# Side-chain changes in an antibody Fv modelled against a Halorubrum PadR-domain protein

The surface covered by the antibody Fv was a largely helical patch, bordered by loops, on a PadR N-terminal domain-containing transcription regulator from Halorubrum. It mixed acidic, basic and nonpolar side chains. All structures were predicted, and every statement about binding was computed from their interfaces, not measured.

Target sequence: MSSDSTTPTTDPETHRIRHTDLTMFQIDILAVCARLEASLGEVKGLAIKDGLEDVIGKPVNHGRLYPNLDELATKGLIEKGKIDDRSNSYRVTQEGFRVLDERRDHIARAIDGGA

Starting Fv: VH: EVKLLESGPGLVAPSESLSITCTISGFSLSDYQISWIRQPPGKGLEWLGVIYPGGEAYFNSLFKSRLSITRDNSKSQVFLEMDSLQTDDTAMYYCAKKGFAFGFAYWGQGTSVTVSS VL: EIVMTQSPKFMSTSIGDRVNITCKATQNILDAVTWYQQKPGQSPQALIFLASDRYTGVPARFTGSGSGTDFTLTINNVKSEDLADYFCLQDLEVPYTFGSGTKLEIK

The two are predicted to dock like this:
Amino acid sequence: MSSDSTTPTTDPETHRIRHTDLTMFQIDILAVCARLEASLGEVKGLAIKDGLEDVIGKPVNHGRLYPNLDELATKGLIEKGKIDDRSNSYRVTQEGFRVLDERRDHIARAIDGGA
Amino acid sequence: EVKLLESGPGLVAPSESLSITCTISGFSLSDYQISWIRQPPGKGLEWLGVIYPGGEAYFNSLFKSRLSITRDNSKSQVFLEMDSLQTDDTAMYYCAKKGFAFGFAYWGQGTSVTVSS
Amino acid sequence: EIVMTQSPKFMSTSIGDRVNITCKATQNILDAVTWYQQKPGQSPQALIFLASDRYTGVPARFTGSGSGTDFTLTINNVKSEDLADYFCLQDLEVPYTFGSGTKLEIK
């Protein structure tokens, strides 16, 4: 009798992450990371924290940020690289951009009156 | 280009209040935090507080009871108010903005405030 | 509140020397240290962010190192224009706190 947990919980094609599967905070993380990547190349978590504080309008605790970065990485929306023993780099994946585009289009349709 | 410019009273009598205005240009004040920092003559830098884009302000605990930071986005201005000034509040007062990367990348030229009778 | 202990308070050095300025935080602040230079009569100017990254236009002779609680600004091949006060800042969380400063004089 098998004792392992071999049941896949998702098929990637049938369980594609939607923008509505993310919290607003996670969408903001993706957006800030994408913006910083265009300017900096390699993006550290603390740079994302700083950018989020401007977007959210209040202090962001690093203890809230890093678990959410790990969740986004597990979901394949952000790629986590390693710079040194303590620092990681982050980059929005192709799938992460697709989710951001989905969110943008949703908002744009609402603003344009559903046209 | 990002610019910040402080304007203050210059001279304040002991026990009176201080009001300093930071006028910004080159970015939208509604999108970025602004901090206040001071430097007593011949001494180090003291972070006083910050106002966030949402309008909430946070303060250095040593000054919290005497400080208020507010803003007027339509004028691109941030205001520092400090009550009950004493002679050791004599300092250069700066407003500063963080850059994209981290840290205060943009500083005003500062305004000198002397507390003297 | 995070206290930044900076040393030395004062340093006298010669052109061409290497200078080390240290800051120690009372708790782990990751790499959330920014270093500033303040020349006489001027506003502070940022040199190093995130412990080791140079701002654009900062000469390569300025280097930052360290992580966690112990941080160092190193000035290699000191030049006459490096006469300034130097400060560290922790900006991991409010309230932000500066080190007490280091006055660098050139002999």

Residues were numbered sequentially along each chain, not by an antibody convention. Each trial modified the template, meaning the best design so far, and was compared with it.

## Trial 1

Asparagine was put in place of heavy-chain Gly54, a CDR-H2 residue that only grazed target Gly57. The predicted effect was positive, and the variant became the template. Asn54 packed against Gly57, taking over from heavy-chain Pro53, while heavy-chain Gln33 gained a hydrogen bond to target Asp54. The added side chain probably filled space beside the target loop.

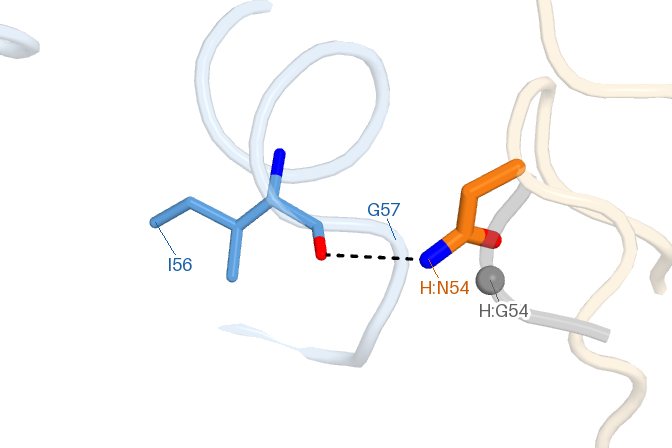
Asparagine in place of heavy-chain Gly54 near target Ile56 and Gly57, with the old side chain gray, the new one orange and target residues blue. The close-ups each come from a single predicted structure, whose polar contacts are dashed; some don't hold up in repeat predictions, and the text doesn't count them.

## Trial 2

This trial combined glutamine in place of heavy-chain Tyr52, tyrosine in place of heavy-chain Pro53 and glutamate in place of light-chain Leu50. Tyr52 had lain against target Glu53 and Gly57 to Pro59, Pro53 against target Asp54, and Leu50 against target Lys44 and Leu46. By the model, binding became far less likely. No reliable pose emerged, so blame could not be divided among the changes.

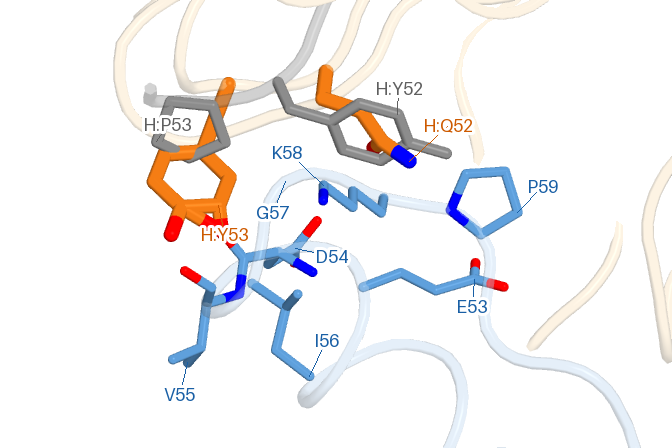
Glutamine and tyrosine in place of heavy-chain Tyr52 and Pro53, with target Glu53 to Pro59.

## Trial 3

Asparagine went in place of light-chain Ser52, which had no stable target contact from CDR-L2. The predicted effect was neutral, and the template was retained. Asn52 merely brushed target Lys44 and Asp84, apparently too lightly to matter.

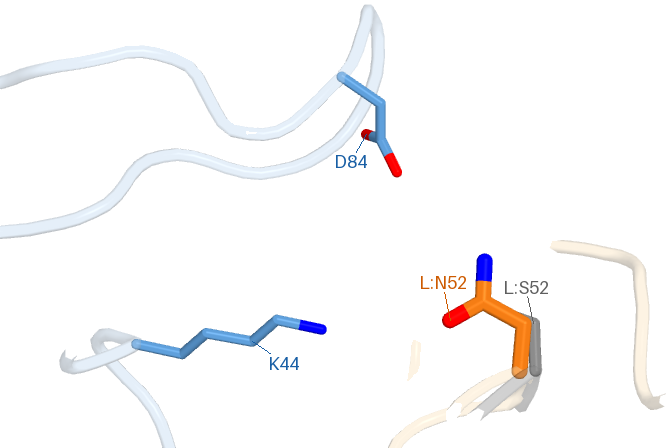
Asparagine in place of light-chain Ser52, with target Lys44 and Asp84.

## Trial 4

Phenylalanine in place of heavy-chain Tyr52 was paired with asparagine in place of light-chain Tyr96. The former tyrosine had covered target Glu53 and Gly57 to Pro59, while the latter, in CDR-L3, scarcely reached Glu53. The predicted effect was strongly negative, and the complex could not be placed with confidence. Either the missing Tyr52 hydroxyl or the loss of the Tyr96 ring could have been responsible.

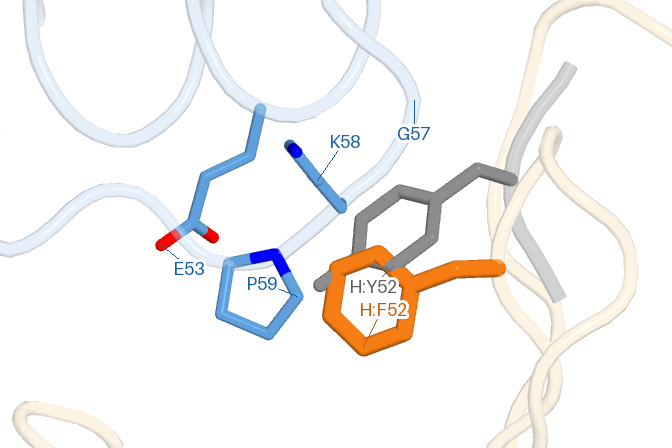
Phenylalanine in place of heavy-chain Tyr52, with target Glu53, Gly57, Lys58 and Pro59.

## Trial 5

Serine was tried in place of heavy-chain Tyr58, whose CDR-H2 ring rested on target Lys58 and Pro59. The variant was much less likely to bind, by the model, and had no dependable pose. Aromatic rings pack well against proline, and serine was presumably too small to substitute.

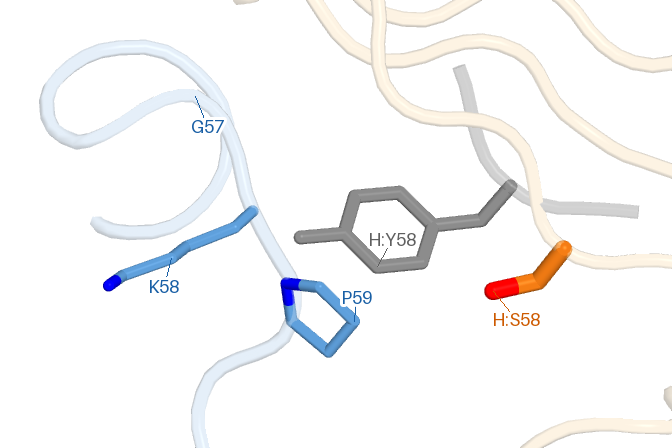
Serine in place of heavy-chain Tyr58, with target Gly57, Lys58 and Pro59.

## Trial 6

The sole change was leucine in place of heavy-chain Tyr52, the residue spanning target Glu53 and Gly57 to Pro59. A large negative effect was predicted, with the pose left uncertain. Hydrophobicity alone evidently did not suffice, suggesting a need for tyrosine's flat ring, its hydroxyl or both.

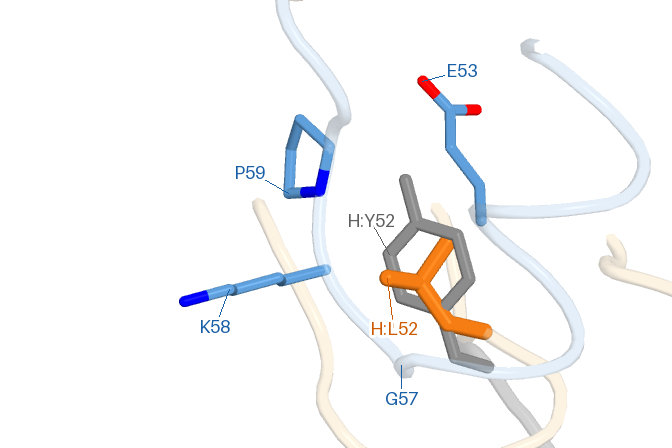
Leucine in place of heavy-chain Tyr52, overlaid on the earlier pose with target Glu53 and Gly57 to Pro59.

## Trial 7

The heavy chain received aspartate in place of Tyr32, arginine in place of Gln33 and tyrosine in place of Phe102. In CDR-H1, Tyr32 had grazed target Asp54 and Gln33 had hydrogen-bonded to it; in CDR-H3, Phe102 had packed against target Leu46 and Asp50. Binding was about equally likely, by the model, so the template stood. Arg33 formed salt bridges with target Asp50, Glu53 and Asp54, and Tyr102 kept the old ring's contacts. Asp32, however, sat close to the like-charged Asp54, and repulsion may have offset the gains.

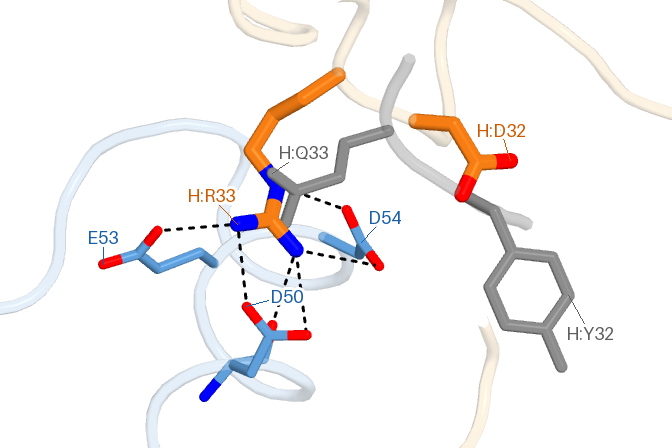
Aspartate and arginine in place of heavy-chain Tyr32 and Gln33, with target Asp50, Glu53 and Asp54.

## Trial 8

Phenylalanine was introduced in place of light-chain Asp53, the CDR-L2 salt-bridge partner of target Lys44. The predicted effect was sharply negative. The ring packed against target Lys44 and Ile83, but this apparently could not compensate for the lost charge pair.

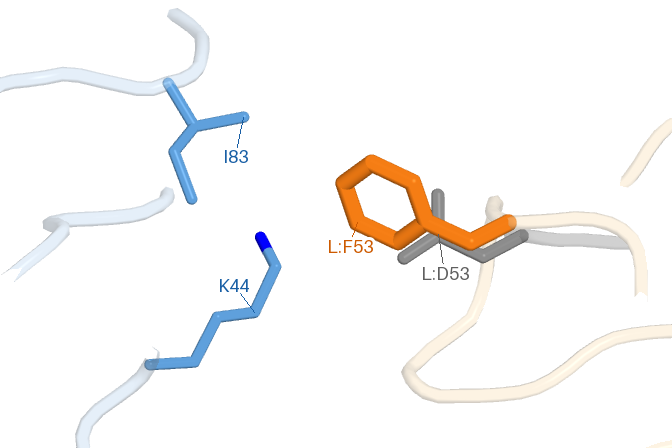
Phenylalanine in place of light-chain Asp53, with target Lys44 and Ile83.

## Trial 9

Heavy-chain CDR-H2 took threonine in place of Tyr52, leucine in place of Asn54 and phenylalanine in place of Tyr58. Together the old residues had covered target Glu53 and the Gly57 to Pro59 loop. The model made binding far less likely and gave no trustworthy pose. Losing Tyr52 may have been enough, as in trial 6, so the other changes could not be judged.

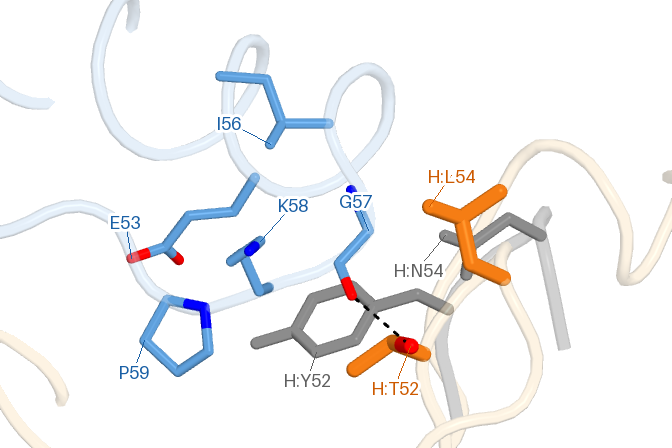
Threonine and leucine in place of heavy-chain Tyr52 and Asn54, with target Glu53 and Ile56 to Pro59.

## Trial 10

Arginine in place of Tyr52, histidine in place of Pro53 and tryptophan in place of Phe102 were combined in the heavy chain. The originals had touched, respectively, target Glu53 and its neighbouring loop, Asp54, and Leu46 with Asp50. The predicted effect was heavily negative, and no convincing pose was found. Removal of Tyr52 was again a plausible cause, though not an isolated one.

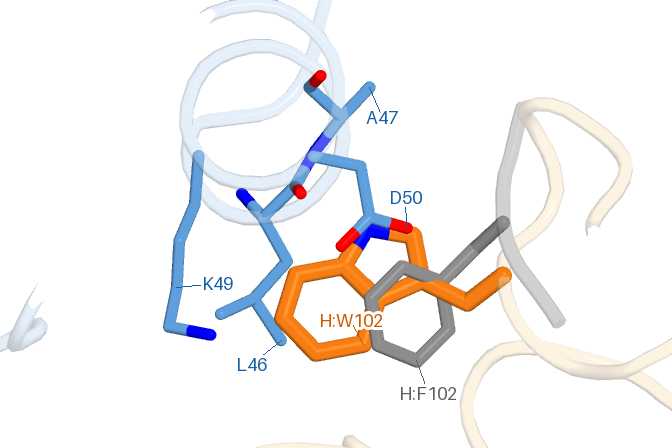
Tryptophan in place of heavy-chain Phe102, overlaid on the earlier pose with target Leu46, Ala47, Lys49 and Asp50.

## Trial 11

Glycines were put in place of heavy-chain Ala101, which packed against target Leu40, and Phe102, which met target Leu46 and Asp50. The predicted effect was negligible, and neither change was kept. The glycines made only glancing contact, but heavy-chain Phe100 now reached target Leu36 and heavy-chain Gln33 hydrogen-bonded to target Glu53. Such adjustments may have balanced the lost packing.

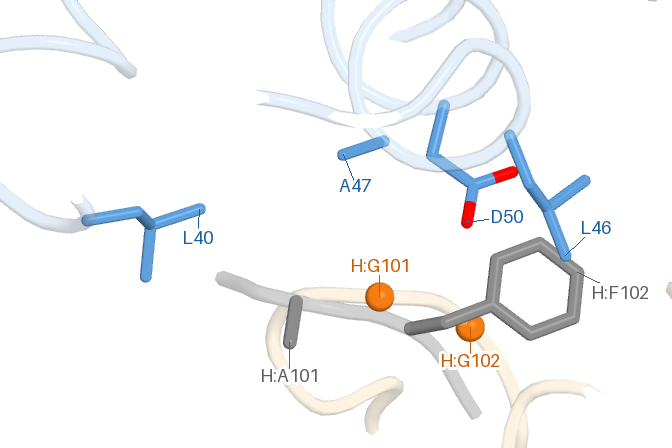
Glycines in place of heavy-chain Ala101 and Phe102, with target Leu40, Leu46, Ala47 and Asp50.

## Trial 12

Heavy-chain CDR-H3 received glycine in place of Ala101, methionine in place of Phe102 and isoleucine in place of Phe104. Ala101 had touched target Leu40, and Phe102 target Leu46 and Asp50; Phe104 had no persistent contact. This design was more likely to bind, by the model, and became the template.

Gly101 and Met102 both made backbone hydrogen bonds with target Asp50, Met102 packed against Leu40, and Ile104 stayed off the target. Heavy-chain Phe100 gained packing against target Val32, Arg35 and Leu36. The loop seemed to have settled more closely onto the helices, although no single change could be credited.

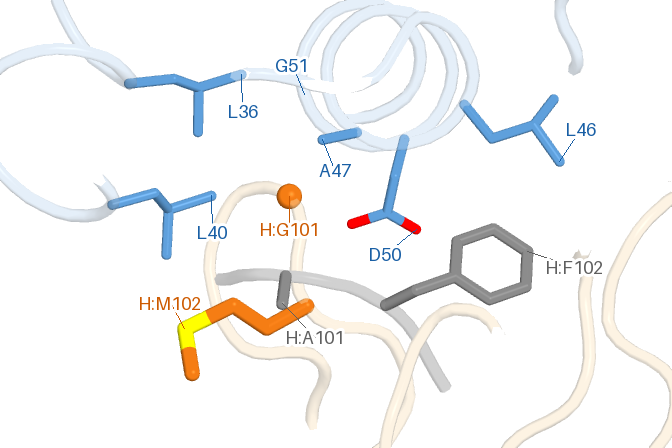
Glycine and methionine in place of heavy-chain Ala101 and Phe102, with target residues including Leu36, Leu40 and Asp50.

## Trial 13

Phenylalanine in place of heavy-chain Gly101 accompanied glutamate in place of light-chain Asp53. The glycine backbone had bonded to target Asp50, and the aspartate had paired with target Lys44. A strongly negative effect was predicted. Phe101 packed against target Ser39 and Leu40 but lost the backbone bond, and heavy-chain Phe100 left target Val32 and Gly51. Light-chain Glu53 hardly reached Lys44 despite retaining the charge. Crowding of CDR-H3, the lost salt bridge or both could explain the result.

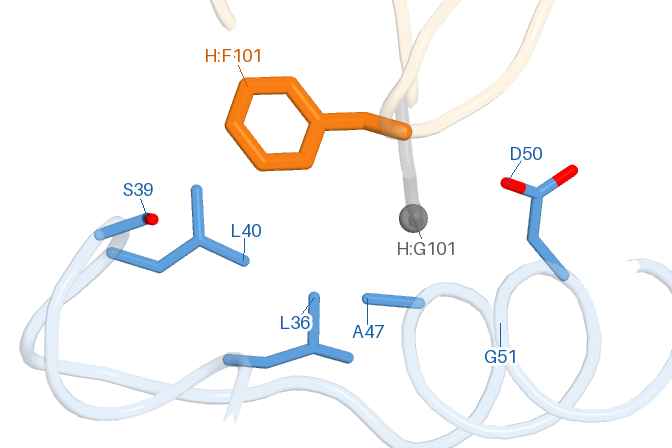
Phenylalanine in place of heavy-chain Gly101, with target residues including Ser39, Leu40 and Asp50.

## Trial 14

The light chain took tyrosine in place of Leu30, threonine in place of Ser52 and phenylalanine in place of Tyr96. Leu30, in CDR-L1, had packed against target Leu46 and His62; Ser52 by now hydrogen-bonded to target Lys44; and Tyr96 grazed target Glu53. Binding was less likely, by the model. Thr52 preserved its bond, but Tyr30 kept only His62 and Phe96 had no stable contact. Reduced cover of Leu46 possibly contributed.

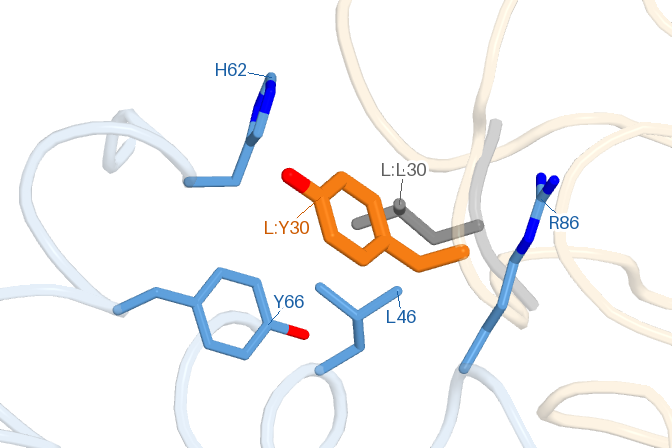
Tyrosine in place of light-chain Leu30, with target Leu46, His62, Tyr66 and Arg86.

## Trial 15

Histidine in place of Asp31 and glutamine in place of Phe100 were tested together in the heavy chain. Asp31 had only skimmed target Asp54, whereas Phe100 lay against target Val32, Arg35, Leu36, Gly51, Asp54 and Val55. The predicted effect was negative. His31 remained peripheral, and Gln100 merely brushed target Leu40. Vacating the largely nonpolar site of Phe100 was the likelier cause.

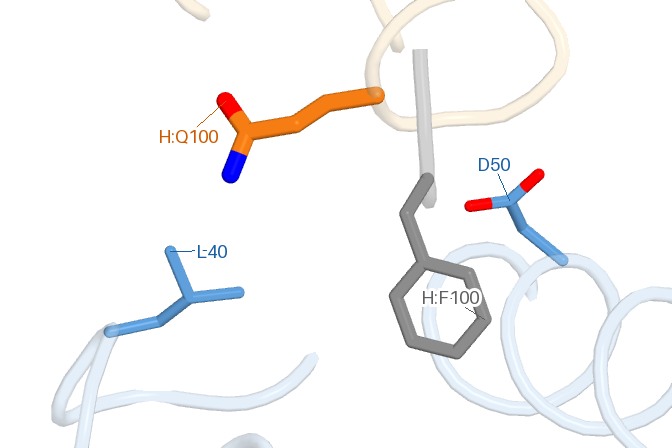
Glutamine in place of heavy-chain Phe100, with the old binder overlaid on the new pose beside target Leu40 and Asp50.

## Trial 16

The heavy chain received threonine in place of Gln33, which hydrogen-bonded to target Asp54, and glutamine in place of Gly99, which grazed target Asp50. By the model, the variant was more likely to bind, and it became the template. Thr33 kept a hydrogen bond to Asp54, while Gln99 still made little contact. Heavy-chain Asn54 gained a hydrogen bond to the target Ile56 backbone, and heavy-chain Tyr58 packed against target Lys58 again. The changed residues' own contacts did not explain the gain, which may have reflected better seating of CDR-H2.

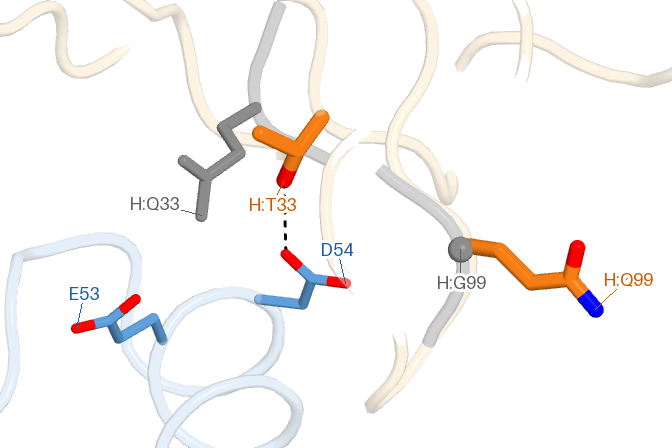
Threonine and glutamine in place of heavy-chain Gln33 and Gly99, with target Glu53 and Asp54.

## Trial 17

Tyrosines were introduced in place of heavy-chain Phe100 and light-chain Leu92. Phe100 had occupied the site lined by target Val32, Leu36 and Val55; Leu92, in CDR-L3, had packed against target Leu46 and His62 and made a backbone hydrogen bond to target Lys49. The predicted effect was severely negative. Tyr100 hydrogen-bonded to target Asp54 but lost Val32, Arg35 and Val55. Tyr92 engaged His62 but lost Leu46 and Lys49. Either larger, more polar side chain may have fitted its site poorly.

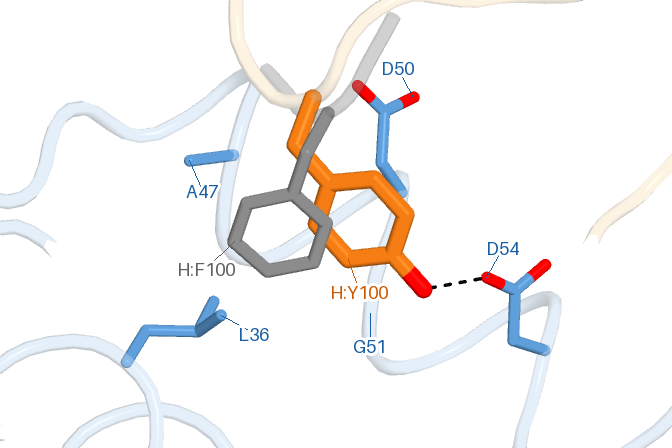
Tyrosine in place of heavy-chain Phe100, with the old binder overlaid on the new pose beside target residues including Leu36, Asp50 and Asp54.

## The final design and the target's preferences

The best design came from trial 16 and also carried the changes of trials 1 and 12. It differed from the start at heavy-chain Thr33, Asn54, Gln99, Gly101, Met102 and Ile104. By the model, it was far more likely to bind than the starting Fv, and its interface was predicted with confidence.

Final Fv: VH: EVKLLESGPGLVAPSESLSITCTISGFSLSDYTISWIRQPPGKGLEWLGVIYPNGEAYFNSLFKSRLSITRDNSKSQVFLEMDSLQTDDTAMYYCAKKQFGMGIAYWGQGTSVTVSS VL: EIVMTQSPKFMSTSIGDRVNITCKATQNILDAVTWYQQKPGQSPQALIFLASDRYTGVPARFTGSGSGTDFTLTINNVKSEDLADYFCLQDLEVPYTFGSGTKLEIK

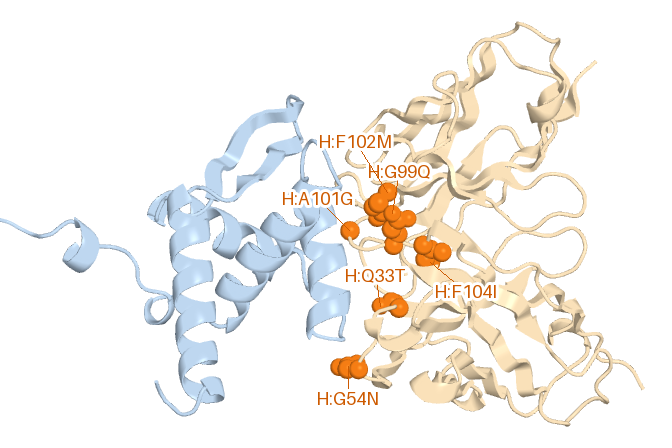
The final complex, with the target pale blue, the binder pale orange and side chains that differ from the start as orange spheres.

In the heavy chain, the predictions favored tyrosines at 52 and 58 against the target's Gly57 to Pro59 loop, with asparagine at 54 alongside. They also favored phenylalanine at 100, in the nonpolar site around target Val32, Leu36 and Val55. The best design met target Asp50 and Asp54 with heavy-chain Lys98, Thr33 and the backbone of residues 101 to 103, with glycine at 101; position 102 was comparatively tolerant.

In the light chain, the predictions favored aspartate at 53 opposite target Lys44, and leucines at 30, 50 and 92 around target Leu46, though the leucines were only tested alongside other changes.

The clearest changes to avoid, each unfavorable alone in the model, were leucine at heavy-chain 52, serine at heavy-chain 58 and phenylalanine at light-chain 53. Combined trials also cautioned against other replacements of heavy-chain Tyr52, polar groups at heavy-chain 100 and bulk at heavy-chain 101.